# Substitutions in a minibinder against an HxlR-type protein

The target was a bacterial HTH hxlR-type domain-containing protein: MMNYLARRNLVHNCPLTATWAAIGGKWKMTIIYWLAETPRHFAALRRKLNDVSDGISEKVLTQQLSELVADGIITRRSTGAIPAPVVYSLSEYGNSVLPMLEAVKVWGARHLERTRAASGNAQGEMSCMAVRSLEDGLIIQR

The starting design was a three-helix minibinder of 79 residues: SLAYKQKQFFLNLLIEGGFSEDIELKLVELYRELDRAQDRKINEYNYSDKQTKEIMRKEFKKFLKKLEKEIKKWRKENA

Modelled complex:
């Protein structure tokens, strides 16, 4: 997998590639989603991301956040205490991503429904309804 | 992770519990209350990983008590 600097260096005049370089990958869109809800300390953000079996490590989250800061999408602010607690927030520029994120969510929801229909998963429909609501809420719920 | 384990515990309970839709929705709301409480408390300060887990376990214990109470009530009403 190419590192951050290599990805940026490959971006020449292609808007789709530029988008992927800035907010692509497994975590960045979800990070942006949760920071749109409220500014968060590292631990709170990591908890929101770690409700899956292959959750995000502290090292990987640190790197993802550093890249988003370097691209101007989020801001990192020290609150002045020692040890200095750090709060992450969407920048003004980062807020401009949100309409696209909503479109991605809409398309992704349709894709997930298509995948469920193809699997023929009718078993546990009432449990499935409650479970679906919880799964949707833990990733994209407001 | 602890977040994954706590979520899987609850999802497995719903799948295996034989609950009607109305009680499942009540139990899901209790789980959402847990999630909001953990989120708020963990976001009050930049806690260490150990401190975060302690908060998550404490809130999960409160959730389990509420869960037990609702399930007992439902079983009595549907016996």
């Amino acid at each position: 997998m190419m590192n951050y600097l290599a990805r940026r260096n490959l971006v020449h005049n292609c808007p789709l590639t530029a988008t992927w370089a800035a907010i692509g990958g497994k975590w960045k869109m979800t990070i942006i989603y949760w920071l749109a809800e409220t500014p968060r300390h590292f631990a709170a953000l990591r908890r929101k991301l770690n409700d899956v079996s292959d959750g995000i490590s502290e090292k990987v989250l640190t790197q993802q956040l550093s890249e988003l800061v370097a691209d101007g999408i989020i801001t990192r602010r020290s609150t002045g205490a020692i040890p200095a607690p750090v709060v992450y927030s969407l920048s003004e520029y980062g807020n401009s991503v949100l309409p696209m994120l909503e479109a991605v969510k809409v398309w992704g929801a349709r894709h997930l429904e298509r995948t469920r229909a193809a699997s023929g998963n009718a078993q546990g429909e009432m449990s499935c309804m409650a479970v679906r609501s919880l799964e949707d809420g833990l990733i994209i719920q407001r | 992770s602890l977040a994954y384990k706590q979520k899987q515990f609850f999802l497995n309970l719903l799948i295996e519990g034989g609950f009607s839709e109305d009680i499942e929705l009540k139990l899901v709301e209790l789980y959402r209350e847990l999630d909001r409480a953990q989120d708020r408390k963990i976001n009050e300060y930049n806690y260490s990983d150990k401190q975060t887990k302690e908060i998550m376990r404490k809130e999960f214990k409160k959730f389990l008590k509420k869960l037990e109470k609702e399930i007992k009530k439902w079983r009595k009403e549907n016996a």

The site had a largely polar part, running from target Glu37 to Ser53 and including the basic Arg40, Arg46, Arg47 and Lys48, with Pro85 and Val86 nearby. Its more hydrophobic part lay around target Met129, Ala130, Val131 and Leu134. All structures and outcomes described here were computed, and none was confirmed by experiment.

## Mutant 1: R32I and D35S

Binder Arg32 hydrogen-bonded to target Ser133, while binder Asp35 formed salt bridges with target Arg47 and Lys48. Predicted binding under R32I and D35S was severely impaired. No reliable pose emerged, but isoleucine has no polar side chain and serine has no charge, so either loss may have mattered.

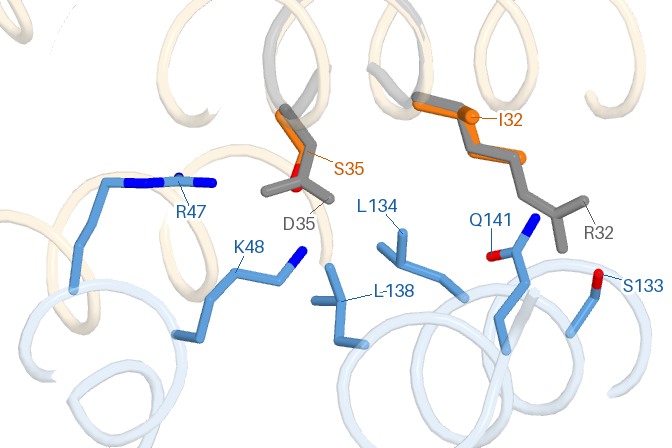
R32I and D35S are overlaid on the earlier pose, with old side chains in gray, new ones in orange, and target residues including Arg47, Lys48 and Ser133 in blue. These views use one predicted model apiece and draw its polar contacts as dashes; the text goes by what most predictions agree on, which may be fewer bonds.

## Mutant 2: Q38E

Binder Gln38 lay against target Arg47 and hydrogen-bonded to it. Computed affinity after Q38E stood below that of the best design so far, still the starting sequence, and the binder's placement became uncertain. Glutamate beside arginine looks attractive on paper, but the neutral amide may have suited a spot where binder Asp35 already supplied negative charge.

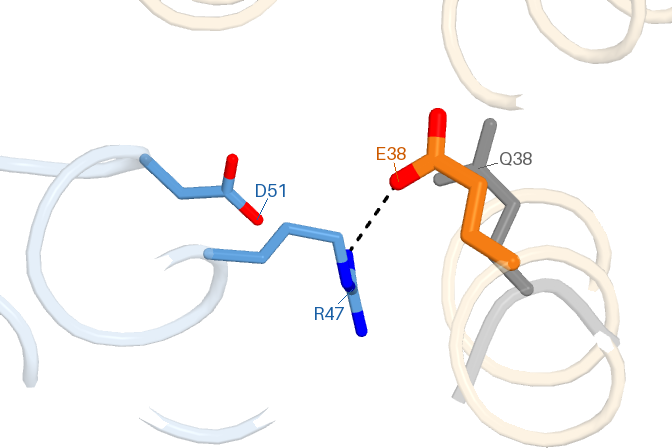
Q38E is shown with target Arg47 and Asp51.

## Mutant 3: A3F, D35E and D39G

Binder Ala3 touched target Asn50 and Asp51, binder Asp35 paired with target Arg47 and Lys48, and binder Asp39 paired with target Arg40. Upon these substitutions, the complex was predicted to form far less readily and had no dependable geometry. Lengthening one acid and removing another could have disrupted the salt bridges, although the bulky phenylalanine may also have contributed.

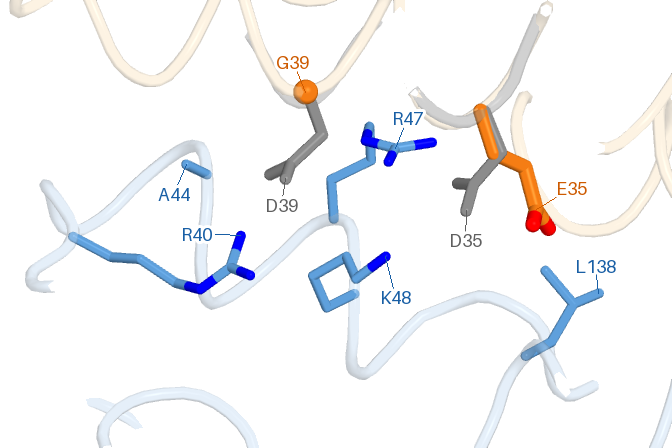
D35E and D39G are overlaid on the earlier pose near target Arg40, Arg47 and Lys48.

## Mutant 4: L11K, L14A and E24D

Binder Leu11 and Leu14 rested on target Val131, with Leu11 also reaching target Leu134, and binder Glu24 met target Ala130. Given these substitutions, the binder was expected to bind much worse. It could not be placed with confidence. Trading leucines for a charged side chain and a small one plausibly spoiled the fit to the hydrophobic patch.

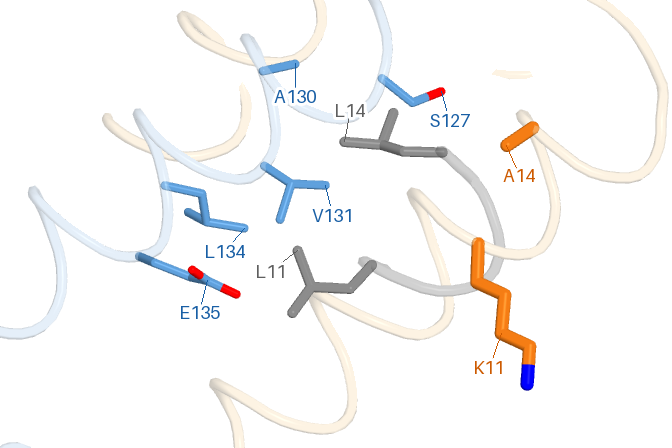
L11K and L14A are overlaid on the earlier pose near target Ala130, Val131 and Leu134.

## Mutant 5: S1T, E24K and N46K

Binder Ser1 hydrogen-bonded to the backbone of target Asn50, binder Glu24 touched target Ala130, and binder Asn46 sat against target His41 and Pro85. Applied together, the substitutions were predicted to be detrimental to binding. The new contacts were unresolved, though added lysines might have been unwelcome near an already basic site.

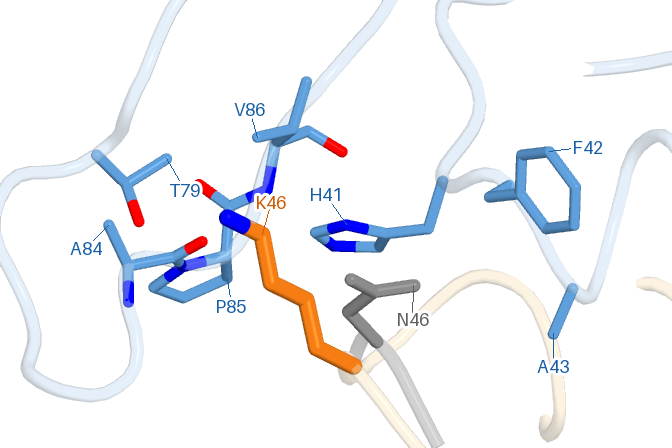
N46K is overlaid on the earlier pose near target His41, Pro85 and Val86.

## Mutant 6: E44W

Binder Glu44, at the end of the second helix, only grazed target His41. With E44W in place, the modelled binder greatly underperformed the best design so far. There was no trustworthy pose, and so slight an original contact did not explain so large a loss.

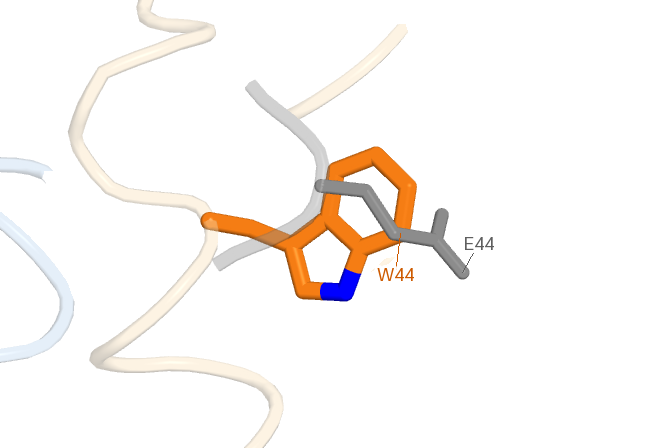
E44W is overlaid on the earlier pose, with no target residue close enough to draw.

## Mutant 7: A3H and Y45G

Binder Ala3 sat against target Asn50 and Asp51, while Tyr45, in a binder loop, brushed target His41 and Pro83. Predicted binding under A3H and Y45G was improved, and both were carried forward.

Binder His3 kept the alanine's contacts, reached target Arg47 and hydrogen-bonded to its backbone. Binder Gly45 retained only a faint contact with target His41. The longer reach and polar ring of histidine offered a likely explanation, but its effect was not separated from the glycine's.

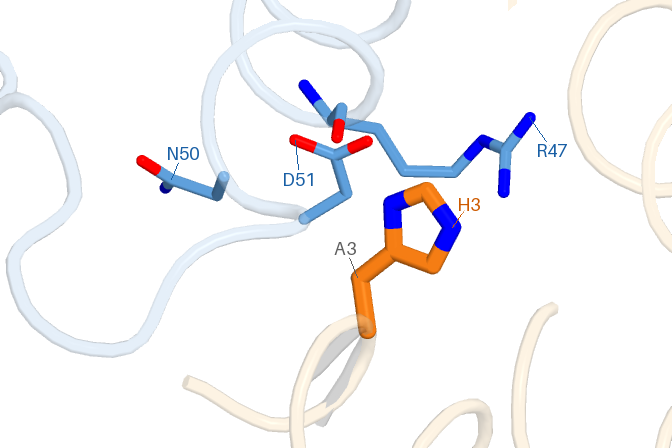
A3H is shown with target Arg47, Asn50 and Asp51.

## Mutant 8: L25Q, D35L and Q38K

Binder Leu25 scarcely reached target Ala130, whereas binder Asp35 and Gln38 both held target Arg47. Computed affinity after these substitutions stood far below that of the best design so far. The pose was uncertain, but removing an acid and adding a lysine beside that arginine probably replaced attraction with repulsion.

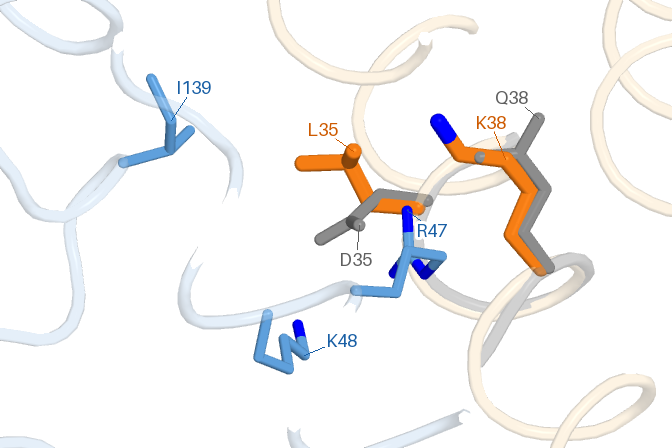
D35L and Q38K are overlaid on the earlier pose near target Arg47 and Lys48.

## Mutant 9: Y4R

Binder Tyr4 lay across target Asp51, Val52 and Ser53, and its backbone hydrogen-bonded to that of target Asn50. Upon Y4R, the complex was predicted to form much less readily. Binder Arg4 merely skimmed target Asn50 and Asp51, the backbone bond disappeared, and binder His3 lost its contact with Asn50. The aromatic ring had probably helped seat the first helix on this target loop.

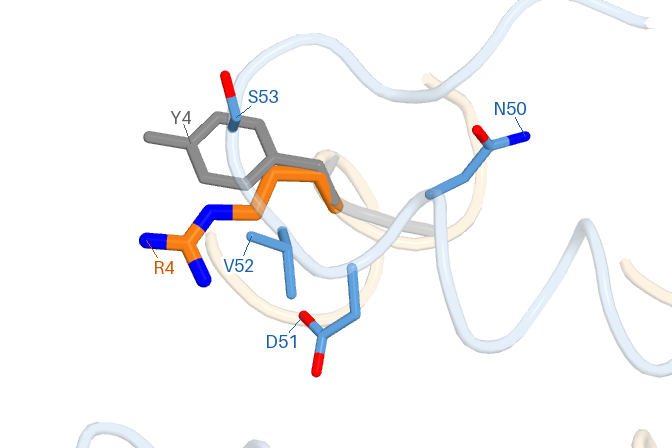
Y4R is shown with target Asn50, Asp51, Val52 and Ser53.

## Mutant 10: Q38V and M56L

Binder Gln38 and Met56, from the second and third helices, both leaned on target Arg47. Given Q38V and M56L, the binder was expected to bind far worse, and no clear arrangement emerged. Valine cannot supply the glutamine's hydrogen bond, and both shorter, branched side chains may have fitted poorly around the arginine.

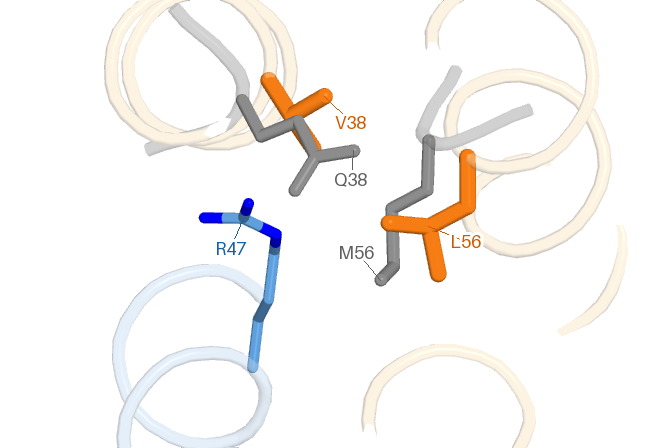
Q38V and M56L are shown with target Arg47.

## Mutant 11: Y31T and D49F

Binder Tyr31 contacted target Leu134, and binder Asp49 formed a salt bridge with target Arg46 while lying near the like-charged target Glu58. Applied to this binder, the pair was predicted to be highly detrimental to binding. The pose was unreliable, but lost packing or lost charge pairing may have outweighed any relief from repulsion.

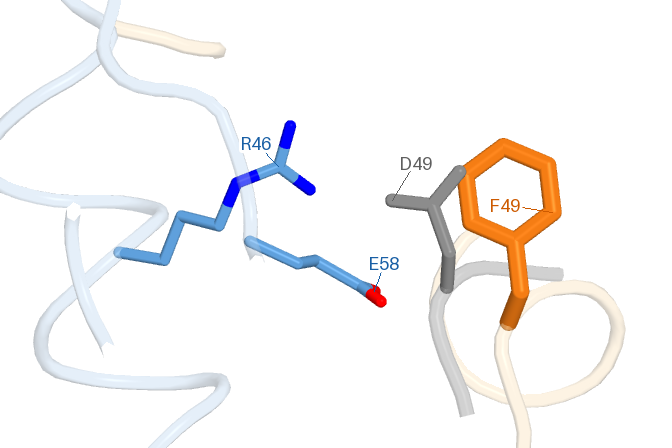
D49F is overlaid on the earlier pose near target Arg46 and Glu58.

## Mutant 12: E24Q

In the best design so far, binder Glu24 made only glancing contact with target Ser127, Cys128 and Ala130. With E24Q in place, the modelled binder outperformed that design, and the substitution was kept. Binder Gln24 had no persistent target contact, and binder Arg32 lost a hydrogen bond to target Ser133, so the contacts did not explain the gain from this neutral amide.

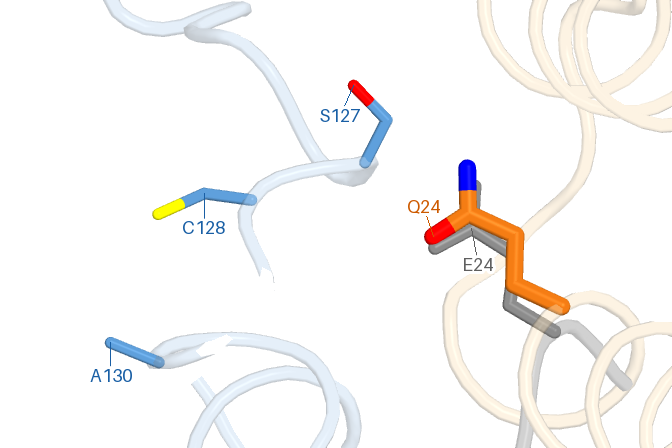
E24Q is shown with target Ser127, Cys128 and Ala130.

## Mutant 13: H3S, Y4R and L34F

Binder His3 and Tyr4 engaged target Arg47 and the Asn50 to Ser53 loop, while binder Leu34 had no lasting target contact. Predicted binding under these substitutions was greatly impaired.

Binder Ser3 hydrogen-bonded to target Asp51, binder Arg4 touched target Asp51 and Ser53, and binder Phe34 found no partner. The pose shifted, bringing binder Lys7 onto target Leu134 but costing binder Asp35 and Gln38 their hydrogen bonds to target Arg47. As in mutant 9, losing the tyrosine may have unseated the first helix.

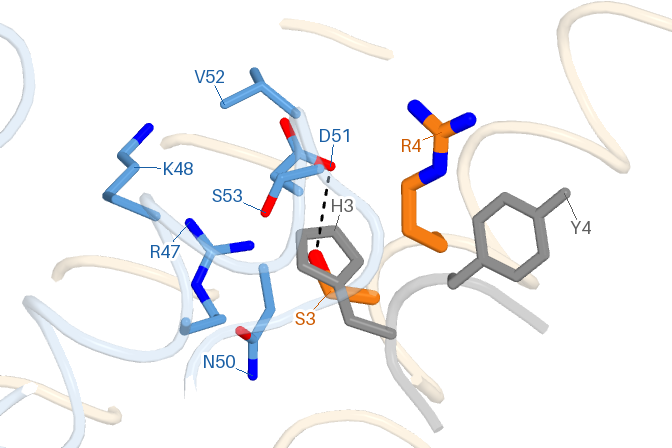
H3S and Y4R are shown with target Arg47, Asn50, Asp51 and Ser53.

## Mutant 14: D39A and N43Q

Binder Asp39 paired with target Arg40, and binder Asn43 hydrogen-bonded to the backbone of target Pro39 and His41. Computed affinity after D39A and N43Q stood far below that of the best design so far, with no convincing pose. Alanine cannot form the salt bridge, and glutamine may have been too long for the backbone bonds.

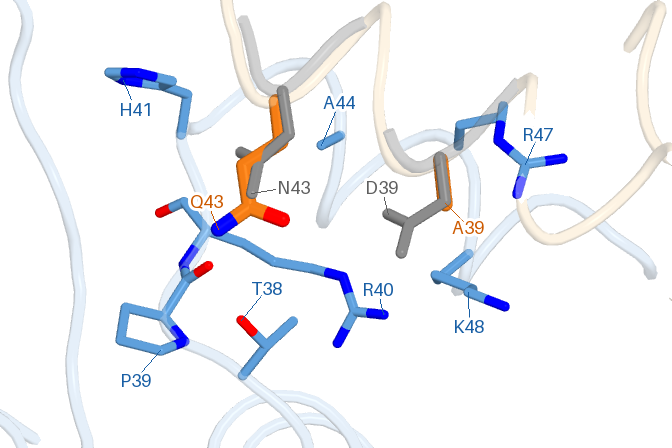
D39A and N43Q are overlaid on the earlier pose near target Pro39, Arg40 and His41.

## Mutant 15: I15Y and N43L

Binder Ile15 had no consistent target contact, while binder Asn43 touched target Arg40 and Ala44 besides bonding to the nearby backbone. Upon I15Y and N43L, the complex was predicted to form far less readily, and its geometry was unclear. Together with mutant 14, this suggested a need for a short polar side chain at binder position 43, though neither mutant changed it alone.

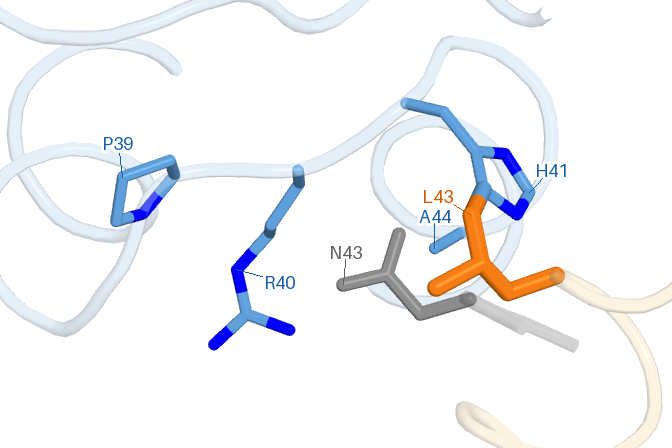
N43L is shown with target Pro39, Arg40, His41 and Ala44.

## Mutant 16: E29K

Binder Glu29, in the second helix, made no regular contact with the target. Given E29K, the binder was expected to bind about as well as before, and the substitution was not kept. Binder Lys29 also lacked a target partner, which probably explained the tolerance. Binder Gln24 and Val28 gained contact with target Ala130, and binder Arg32 bonded to the backbone of target Ser133, without evident benefit.

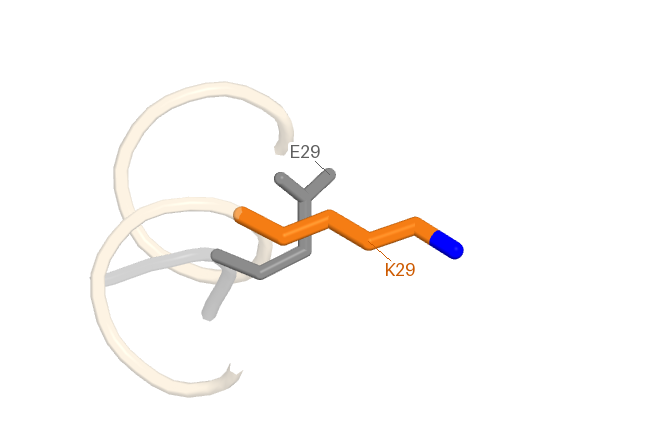
E29K is shown, with no target residue close enough to draw.

## Mutant 17: N12K, L30D and N46D

Binder Asn12 and Leu30 had no stable target contacts, and binder Asn46 rested on target Pro85. Applied together, the substitutions were predicted to be beneficial for binding, and all three were kept.

Binder Asp46 touched target His41 and Pro85 and hydrogen-bonded to the backbone of target Val86, while binder Lys12 and Asp30 stayed uninvolved. Binder Val28 regained contact with target Ala130, and binder Arg32 its bond to target Ser133. A carboxylate accepts backbone hydrogen bonds well, making Asp46 a plausible contributor, but it was never tested alone.

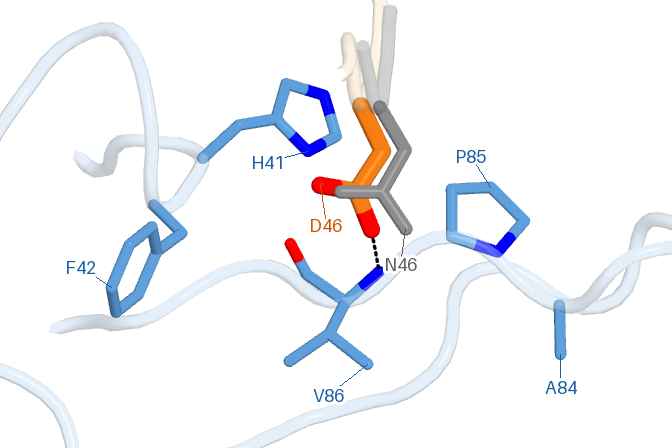
N46D is shown with target His41, Pro85 and Val86.

## Mutant 18: L67I, E68K and E70R

Binder Leu67, Glu68 and Glu70 sat in the third helix without sustained target contact. With these substitutions in place, the modelled binder roughly matched the best design so far, which was retained. The new side chains did not engage the target either, probably explaining why even charge reversals mattered little.

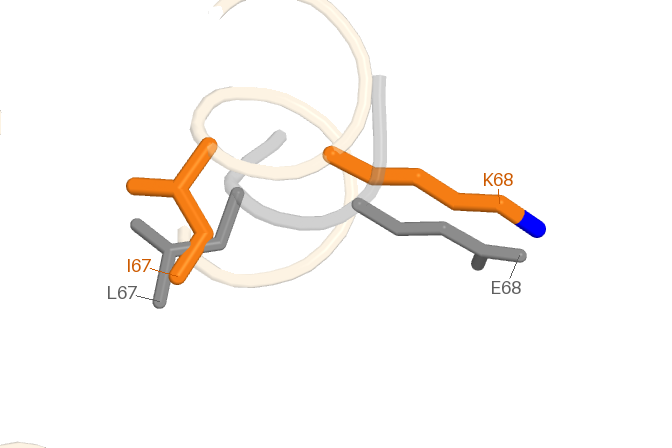
L67I and E68K are shown, with no target residue close enough to draw.

## What the target wanted from a binder

The overall best design was mutant 17, carrying A3H, N12K, E24Q, L30D, Y45G and N46D, and it was predicted to bind far better than the start, with a confidently modelled interface.

Its sequence was: SLHYKQKQFFLKLLIEGGFSEDIQLKLVEDYRELDRAQDRKINEGDYSDKQTKEIMRKEFKKFLKKLEKEIKKWRKENA

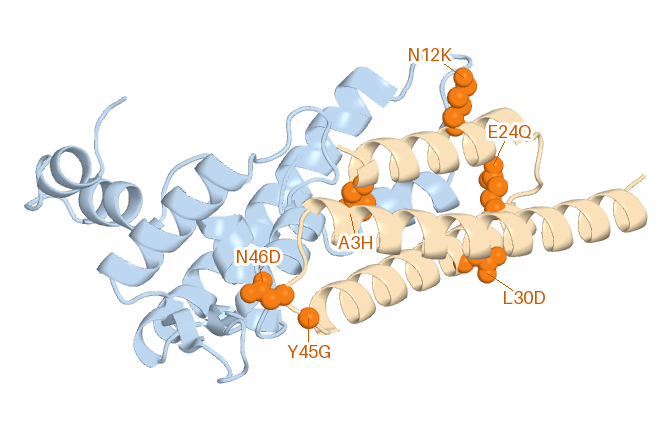
The final complex is shown with the target in pale blue, the binder in pale orange, and side chains that differ from the start as orange spheres.

The predictions favored acids at binder positions 35, 39 and 49, facing the target's basic residues, with the binder's neutral Gln38 and flexible Met56 against target Arg47. They also favored polar side chains able to bond to the target backbone, as with binder His3, Arg32, Asn43 and Asp46. Packing came from the binder's aromatic Tyr4 on the target loop around Val52, and from binder Phe10, Leu11, Leu14, Val28 and Tyr31 over the hydrophobic patch.

Single substitutions gave the clearest evidence: on the binder, the predictions preferred tyrosine to arginine at position 4, glutamine to glutamate at 24 and 38, and glutamate to tryptophan at 44. Combined substitutions argued less directly against removing the interface acids, placing lysine near target Arg47, replacing binder Asn43, or making the hydrophobic contacts smaller or charged. Charge reversals away from the interface, at binder positions 29, 68 and 70, left predicted binding about the same.